# Substitutions in a nanobody loop facing an HPr domain

The starting design is a 125-residue nanobody (VHH), modeled against an HPr domain-containing protein from unclassified Nitrospinota. Both the complexes and the binding outcomes described here are computed, not measured.

Target sequence: METIAVIIKDELGLHAKPAFRLAQLANSFKSELLIENNERKVNGKSVLEILTLSANKGSEIKLVITGEDEKNAADGLKKLLNDSLGEGNGK

Starting design: QVQLVESGGGSVQAGGSLRLSCAASGNISSIRSMGWFRQGPGKEREGVASIRTSDGSTYYTDSVKGRFTISQDNAKNTIYLQMNSLKPEDTAMYFCAGSNIPLPGYFFEELVDYWGRGTQVTVSS

Residues are numbered sequentially along each chain, without an antibody numbering scheme. The binder meets a largely helical patch of the target through its third complementarity-determining loop, CDR3.

Binder I101 rests against target D75 and K79, P102 against target N72, and P104 against target S28 and F29. Further along, binder F108 lies on target R21, Q24 and L25, while L111 touches target L25, G76 and K79. Binder E110 forms a salt bridge with target R21, leans on L80 and D83, and hydrogen-bonds to S84. Binder D113 pairs with target K79.

Each design is built from the running best and compared with it, beginning with this starting sequence.

## L111Q

With L111Q, predicted affinity is severely compromised. The binder's leucine sits against target L25, G76 and K79, whereas the glutamine design has no reliable modeled placement. Leucine suits a surface made of another leucine, a glycine and the hydrocarbon stem of a lysine. An amide probably pays to shed water there without finding hydrogen bonds in return.

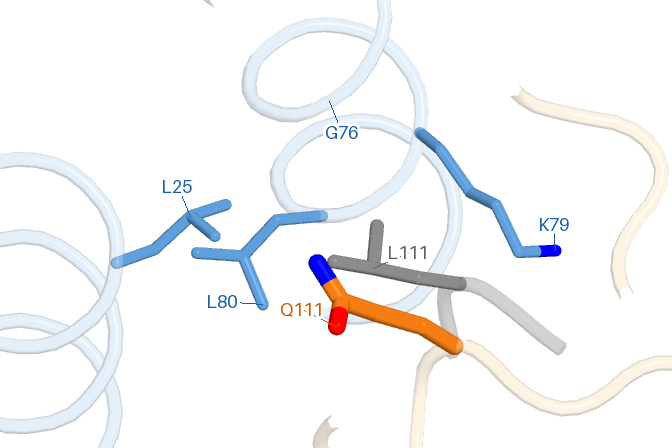
Binder L111Q near target L25, G76, K79 and L80, with the old side chain gray, the new one orange and target residues blue. Each close-up shows one of several predicted models, with close polar atoms joined by dashes; some don't hold up in repeat predictions, and the text doesn't count them.

## L103F

The L103F variant is predicted to bind about as tightly as the running best. Binder L103 only grazes target F29, and phenylalanine makes no consistent contact at all. With this loop sequence, the position seems too loosely engaged for the exchange to matter. The starting design remains the running best.

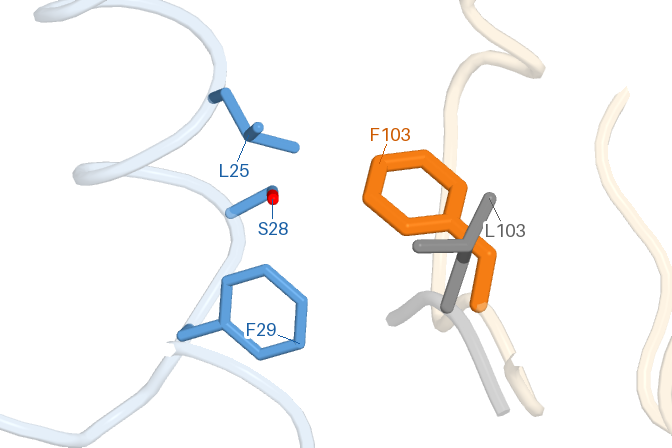
Binder L103F with target L25, S28 and F29.

## F108R

Given F108R, the model expects greatly diminished binding. The binder's ring covers target L25 and lies alongside R21 and Q24, but arginine yields no dependable pose. The substitution removes a broad nonpolar face and brings a positive charge toward target R21, and either could be costly.

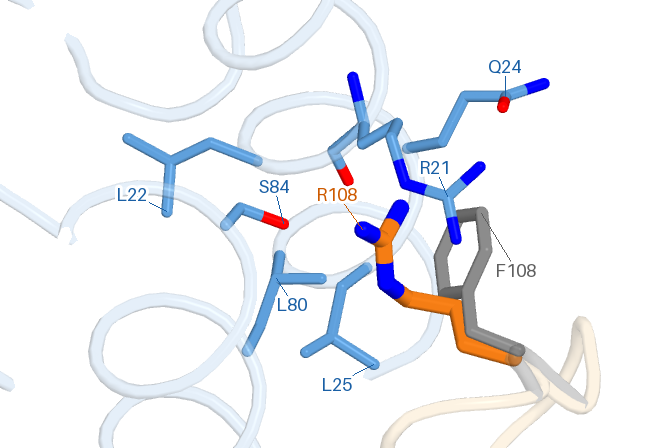
Binder F108R, laid onto the earlier design's pose, with target R21, L22, Q24, L25, L80 and S84.

## L111K

In the L111K variant, predicted recognition of the target is far poorer than in the running best. Leucine's contacts with target L25, G76 and K79 give way to an uncertain placement. Lysine has a hydrocarbon stem, but its charged tip is probably hard to accommodate on this patch, particularly beside target K79.

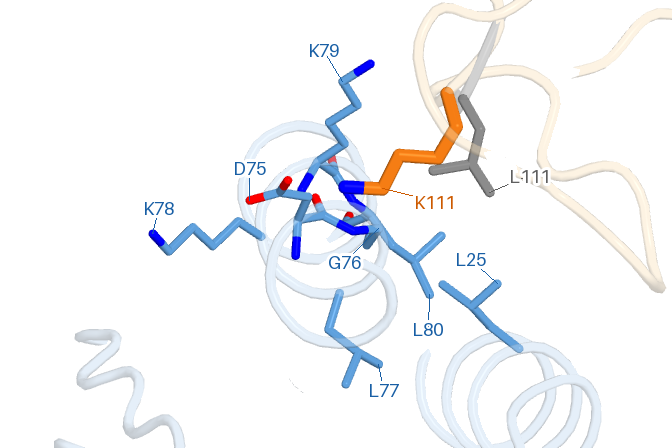
Binder L111K, superimposed on the earlier design's pose, with target L25 and D75 through L80.

## P102G

The P102G variant is expected to gain affinity. Binder P102 rests on target N72, while glycine only brushes N72 and F29, so direct contacts do not explain the gain. Proline restricts backbone angles and glycine permits an unusually wide range, which may let the loop settle more comfortably. This design becomes the running best, and G102 is carried forward.

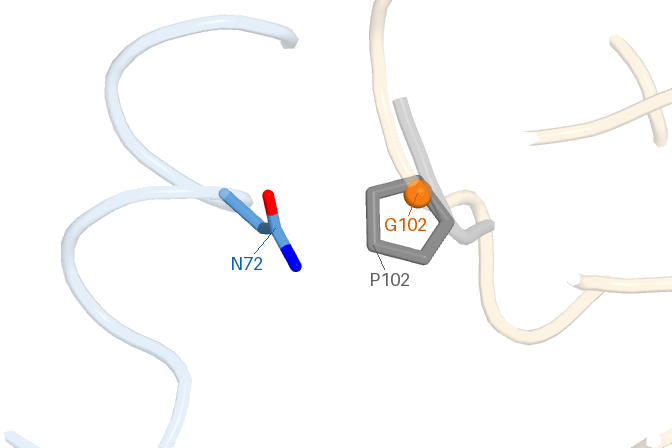
Binder P102G beside target N72.

## L111N

The predicted interaction with the target suffers heavily under L111N. In the running best, binder L111 now touches target L25, K79 and L80; with asparagine, the model cannot settle on a pose. Asparagine is close to leucine in shape but polar, suggesting that similar geometry is not enough between two target leucines.

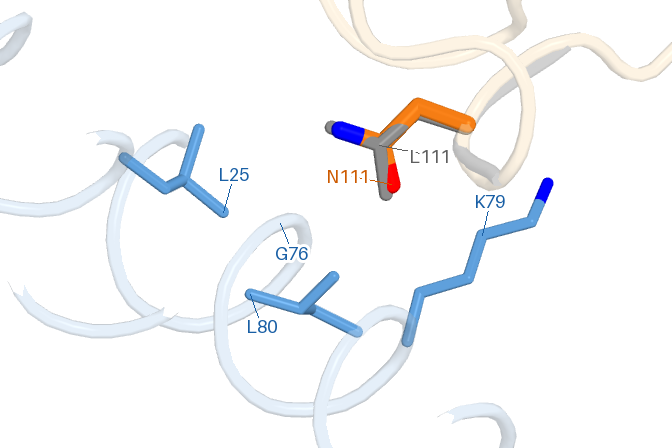
Binder L111N, laid onto the earlier design's pose, with target L25, G76, K79 and L80.

## L111W

For L111W, computed affinity is badly compromised. No reliable arrangement replaces leucine's fit against target L25, K79 and L80. Tryptophan is largely hydrophobic, so polarity alone cannot account for the results at binder position 111. Its rigid double ring is probably too bulky for the space.

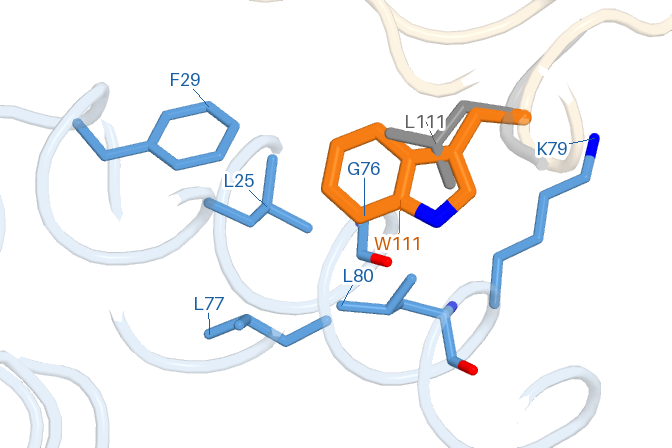
Binder L111W, placed on the earlier design's pose, with target L25, F29, G76, L77, K79 and L80.

## E110G

The E110G variant is modeled as binding far less tightly than the running best. Binder E110 forms a salt bridge with target R21 and lies against L80 and D83, although D83 shares its negative charge. The glycine design has no trustworthy pose. Removing the side chain would relieve any repulsion, but the ion pair and packing appear to be worth much more. Added backbone flexibility may also contribute.

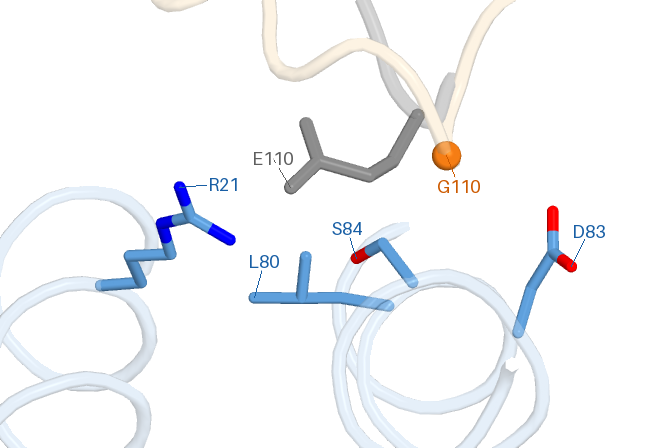
Binder E110G with target R21, L80, D83 and S84.

## L111E

With L111E, the model expects sharply diminished binding. Leucine contacts target L25, K79 and L80, while the glutamate design cannot be placed with confidence. An acid might in principle pair with K79, but burying it beside two leucines probably costs too much. Charges of both signs fare poorly here.

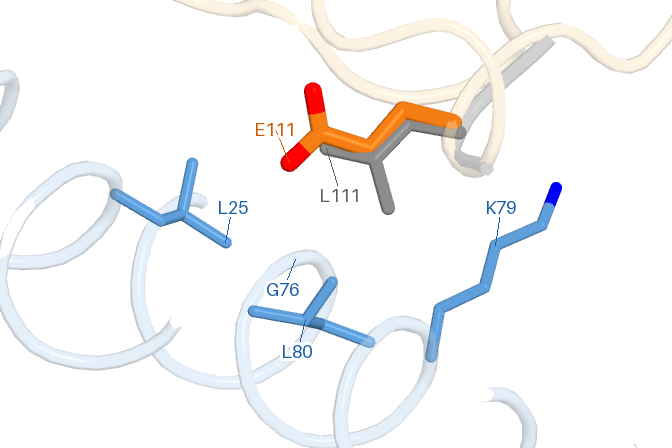
Binder L111E, overlaid on the earlier design's pose, with target L25, G76, K79 and L80.

## F108I

Predicted recognition in the F108I variant is much poorer than in the running best. Phenylalanine spans target R21, Q24 and L25, whereas isoleucine leaves the pose unresolved. Both are hydrophobic, so shape is the likely difference: isoleucine branches close to the backbone and lacks the ring's reach and flat face.

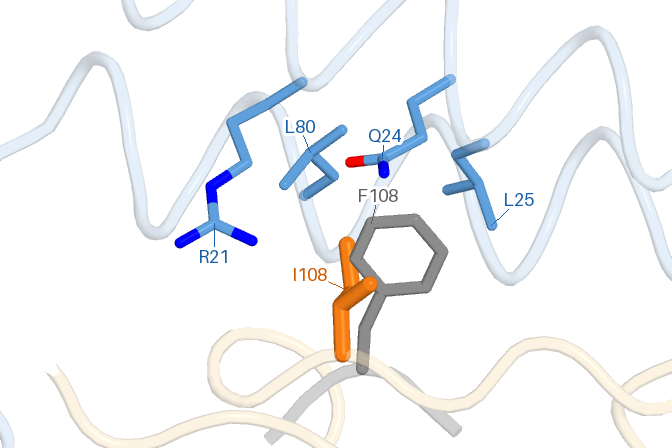
Binder F108I with target R21, Q24, L25 and L80.

## F108N

The F108N variant is expected to lose a great deal of affinity. The ring's contacts with target R21, Q24 and L25 have no dependable counterpart in the new model. An amide could hydrogen-bond to arginine or glutamine, but asparagine is short and would probably cover L25 poorly.

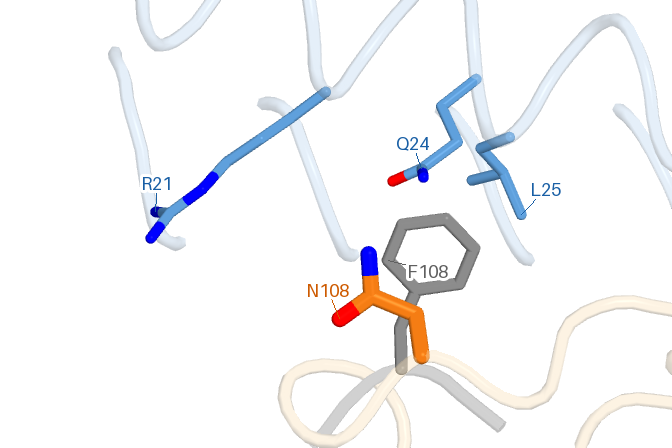
Binder F108N with target R21, Q24 and L25.

## E110V

The modeled interaction suffers with E110V, though less severely than with glycine. Glutamate pairs with target R21 and touches L80 and D83; valine gives no secure pose. It might retain some nonpolar contact with L80, but that is conjecture, and it cannot supply the charge that complements R21.

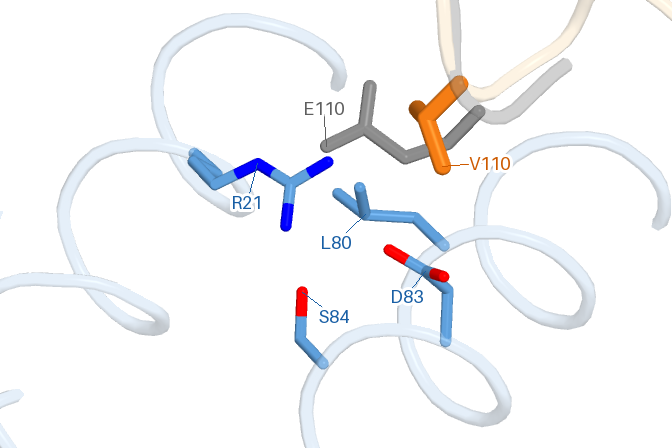
Binder E110V with target R21, L80, D83 and S84.

## E110H

Predicted affinity for E110H is strongly compromised. Glutamate's salt bridge to target R21 and contacts with L80 and D83 again give way to an uncertain placement. Histidine can hydrogen-bond, but it is ordinarily neutral or positive. Glycine, valine and histidine all lack a negative charge, making the missing salt bridge their simplest shared explanation.

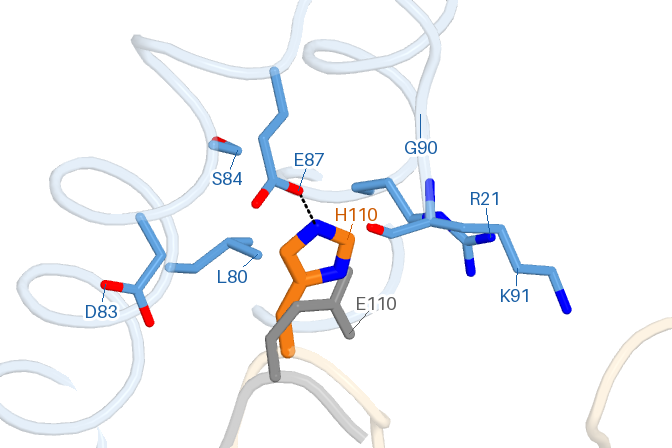
Binder E110H with target R21, L80, D83, S84, E87, G90 and K91.

## I101D

The I101D variant is predicted to bind much less tightly than the running best. Binder I101 lies across target D75, G76 and K79, and the aspartate design finds no convincing pose. Glycine leaves room on a helix surface for a nonpolar side chain to nestle in. Aspartate probably fills that space poorly and repels target D75, despite having K79 nearby.

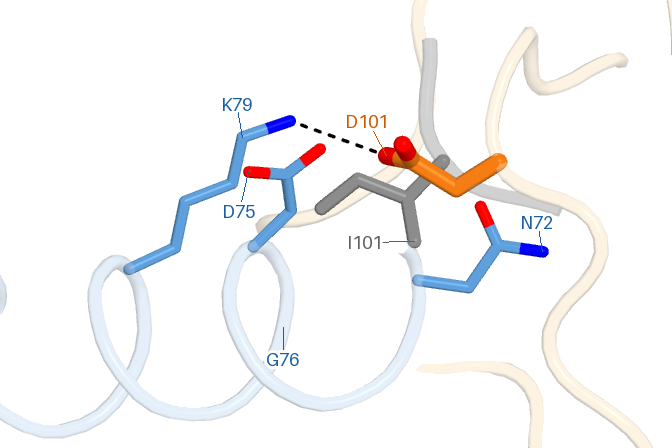
Binder I101D with target N72, D75, G76 and K79.

## P104T

Given P104T, the model expects greatly improved binding. Proline simply rests against target S28 and F29. Threonine makes a backbone-to-backbone hydrogen bond with S28, and its side chain also bonds to the S28 backbone. Proline has neither a backbone NH nor a hydroxyl, so the substitution supplies donors that were missing.

Neighboring contacts shift too. Binder I101 gains target F29 and binder L103 gains target S28, while binder L111 loses target K79. The benefit may therefore come from both hydrogen bonding and a reseated loop. The design carrying P102G and P104T becomes the running best.

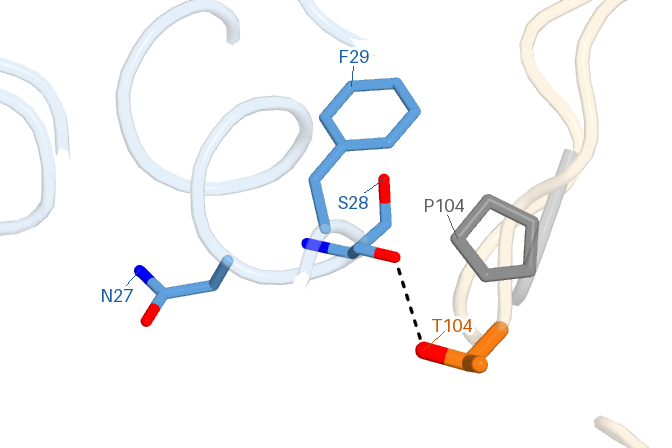
Binder P104T with target N27, S28 and F29.

## F108M

In the F108M variant, predicted recognition is poorer than in the running best. Binder F108 now reaches target L80 as well as R21, Q24 and L25. Methionine keeps the latter contacts but misses L80, suggesting that a flexible chain only partly replaces the ring.

Elsewhere, binder I101 exchanges target G76 for N72, and binder G102 loses a backbone hydrogen bond to N72. Binder T104 gives up its side-chain bond to target S28, instead touching target K30 and bonding to its backbone. The cost may thus be spread along the loop, and F108 stays.

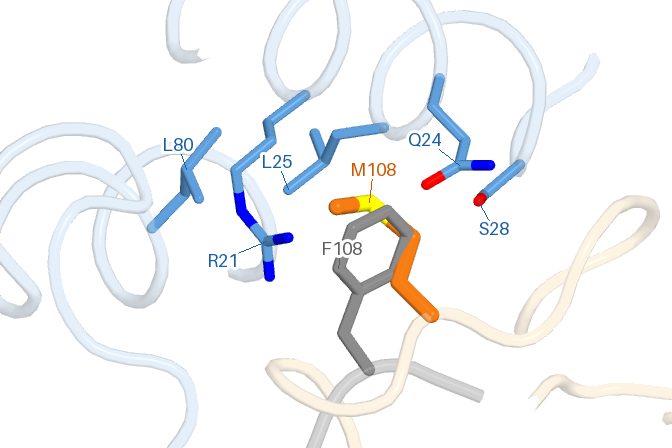
Binder F108M with target R21, Q24, L25, S28 and L80.

## L103F with G102 and T104

On this background, L103F is expected to gain substantial affinity. Binder L103 touches target S28 and F29, whereas phenylalanine contacts only F29. Binder T104 also loses its side-chain bond to S28. Favorable packing between the aromatic rings is plausible, but the contacts alone do not explain so large a gain.

The same substitution made little predicted difference between the original prolines. Replacing them may have positioned residue 103 to use its ring, although these designs do not show which replacement matters. F103 is carried forward.

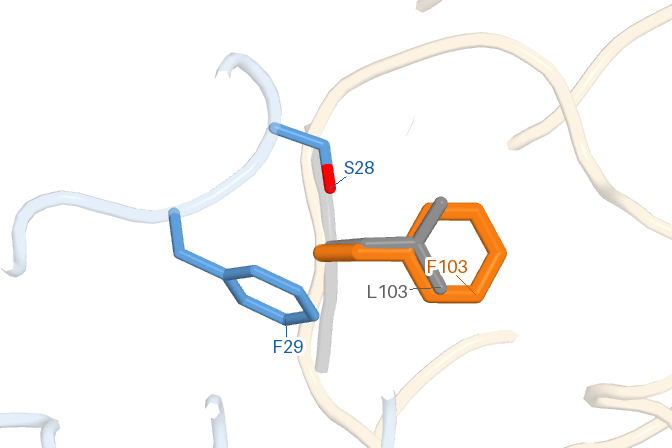
Binder L103F with target S28 and F29.

## What this target wants from a binder

The best design overall combines P102G, L103F and P104T. It has a confidently modeled interface and is predicted to bind far better than the start.

Final design: QVQLVESGGGSVQAGGSLRLSCAASGNISSIRSMGWFRQGPGKEREGVASIRTSDGSTYYTDSVKGRFTISQDNAKNTIYLQMNSLKPEDTAMYFCAGSNIGFTGYFFEELVDYWGRGTQVTVSS

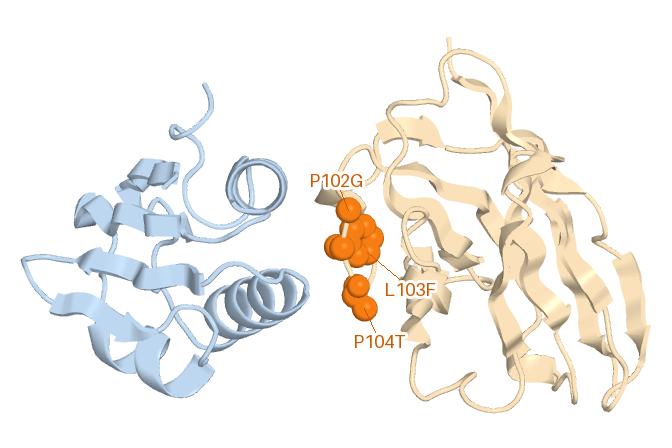
The whole final complex, with the target pale blue, the binder pale orange and side chains that differ from the start shown as orange spheres.

The predictions favor a well-fitted nonpolar center. Binder position 108 suits phenylalanine, spanning target R21, Q24, L25 and L80, and position 111 suits leucine against target L25. Isoleucine at 101 covers target F29, D75, G76 and K79.

Acids complement the target's positive charges. Binder E110 pairs with target R21 while touching L80, and every replacement tried lowers predicted binding. Binder D113 pairs with target K79, though its contribution is untested.

At binder positions 102 to 104, the predictions favor glycine, phenylalanine and threonine together. G102 hydrogen-bonds through its backbone to target N72, F103 lies against target F29, and T104 bonds backbone to backbone with target S28. The benefit of F103 appears only with its new neighbors.

The predictions argue against proline at 102 or 104, aspartate at 101, losing the acid at 110, and polar or charged side chains at 108 or 111. Hydrophobicity also needs the appropriate shape: tryptophan at 111 and isoleucine or methionine at 108 all weaken predicted binding.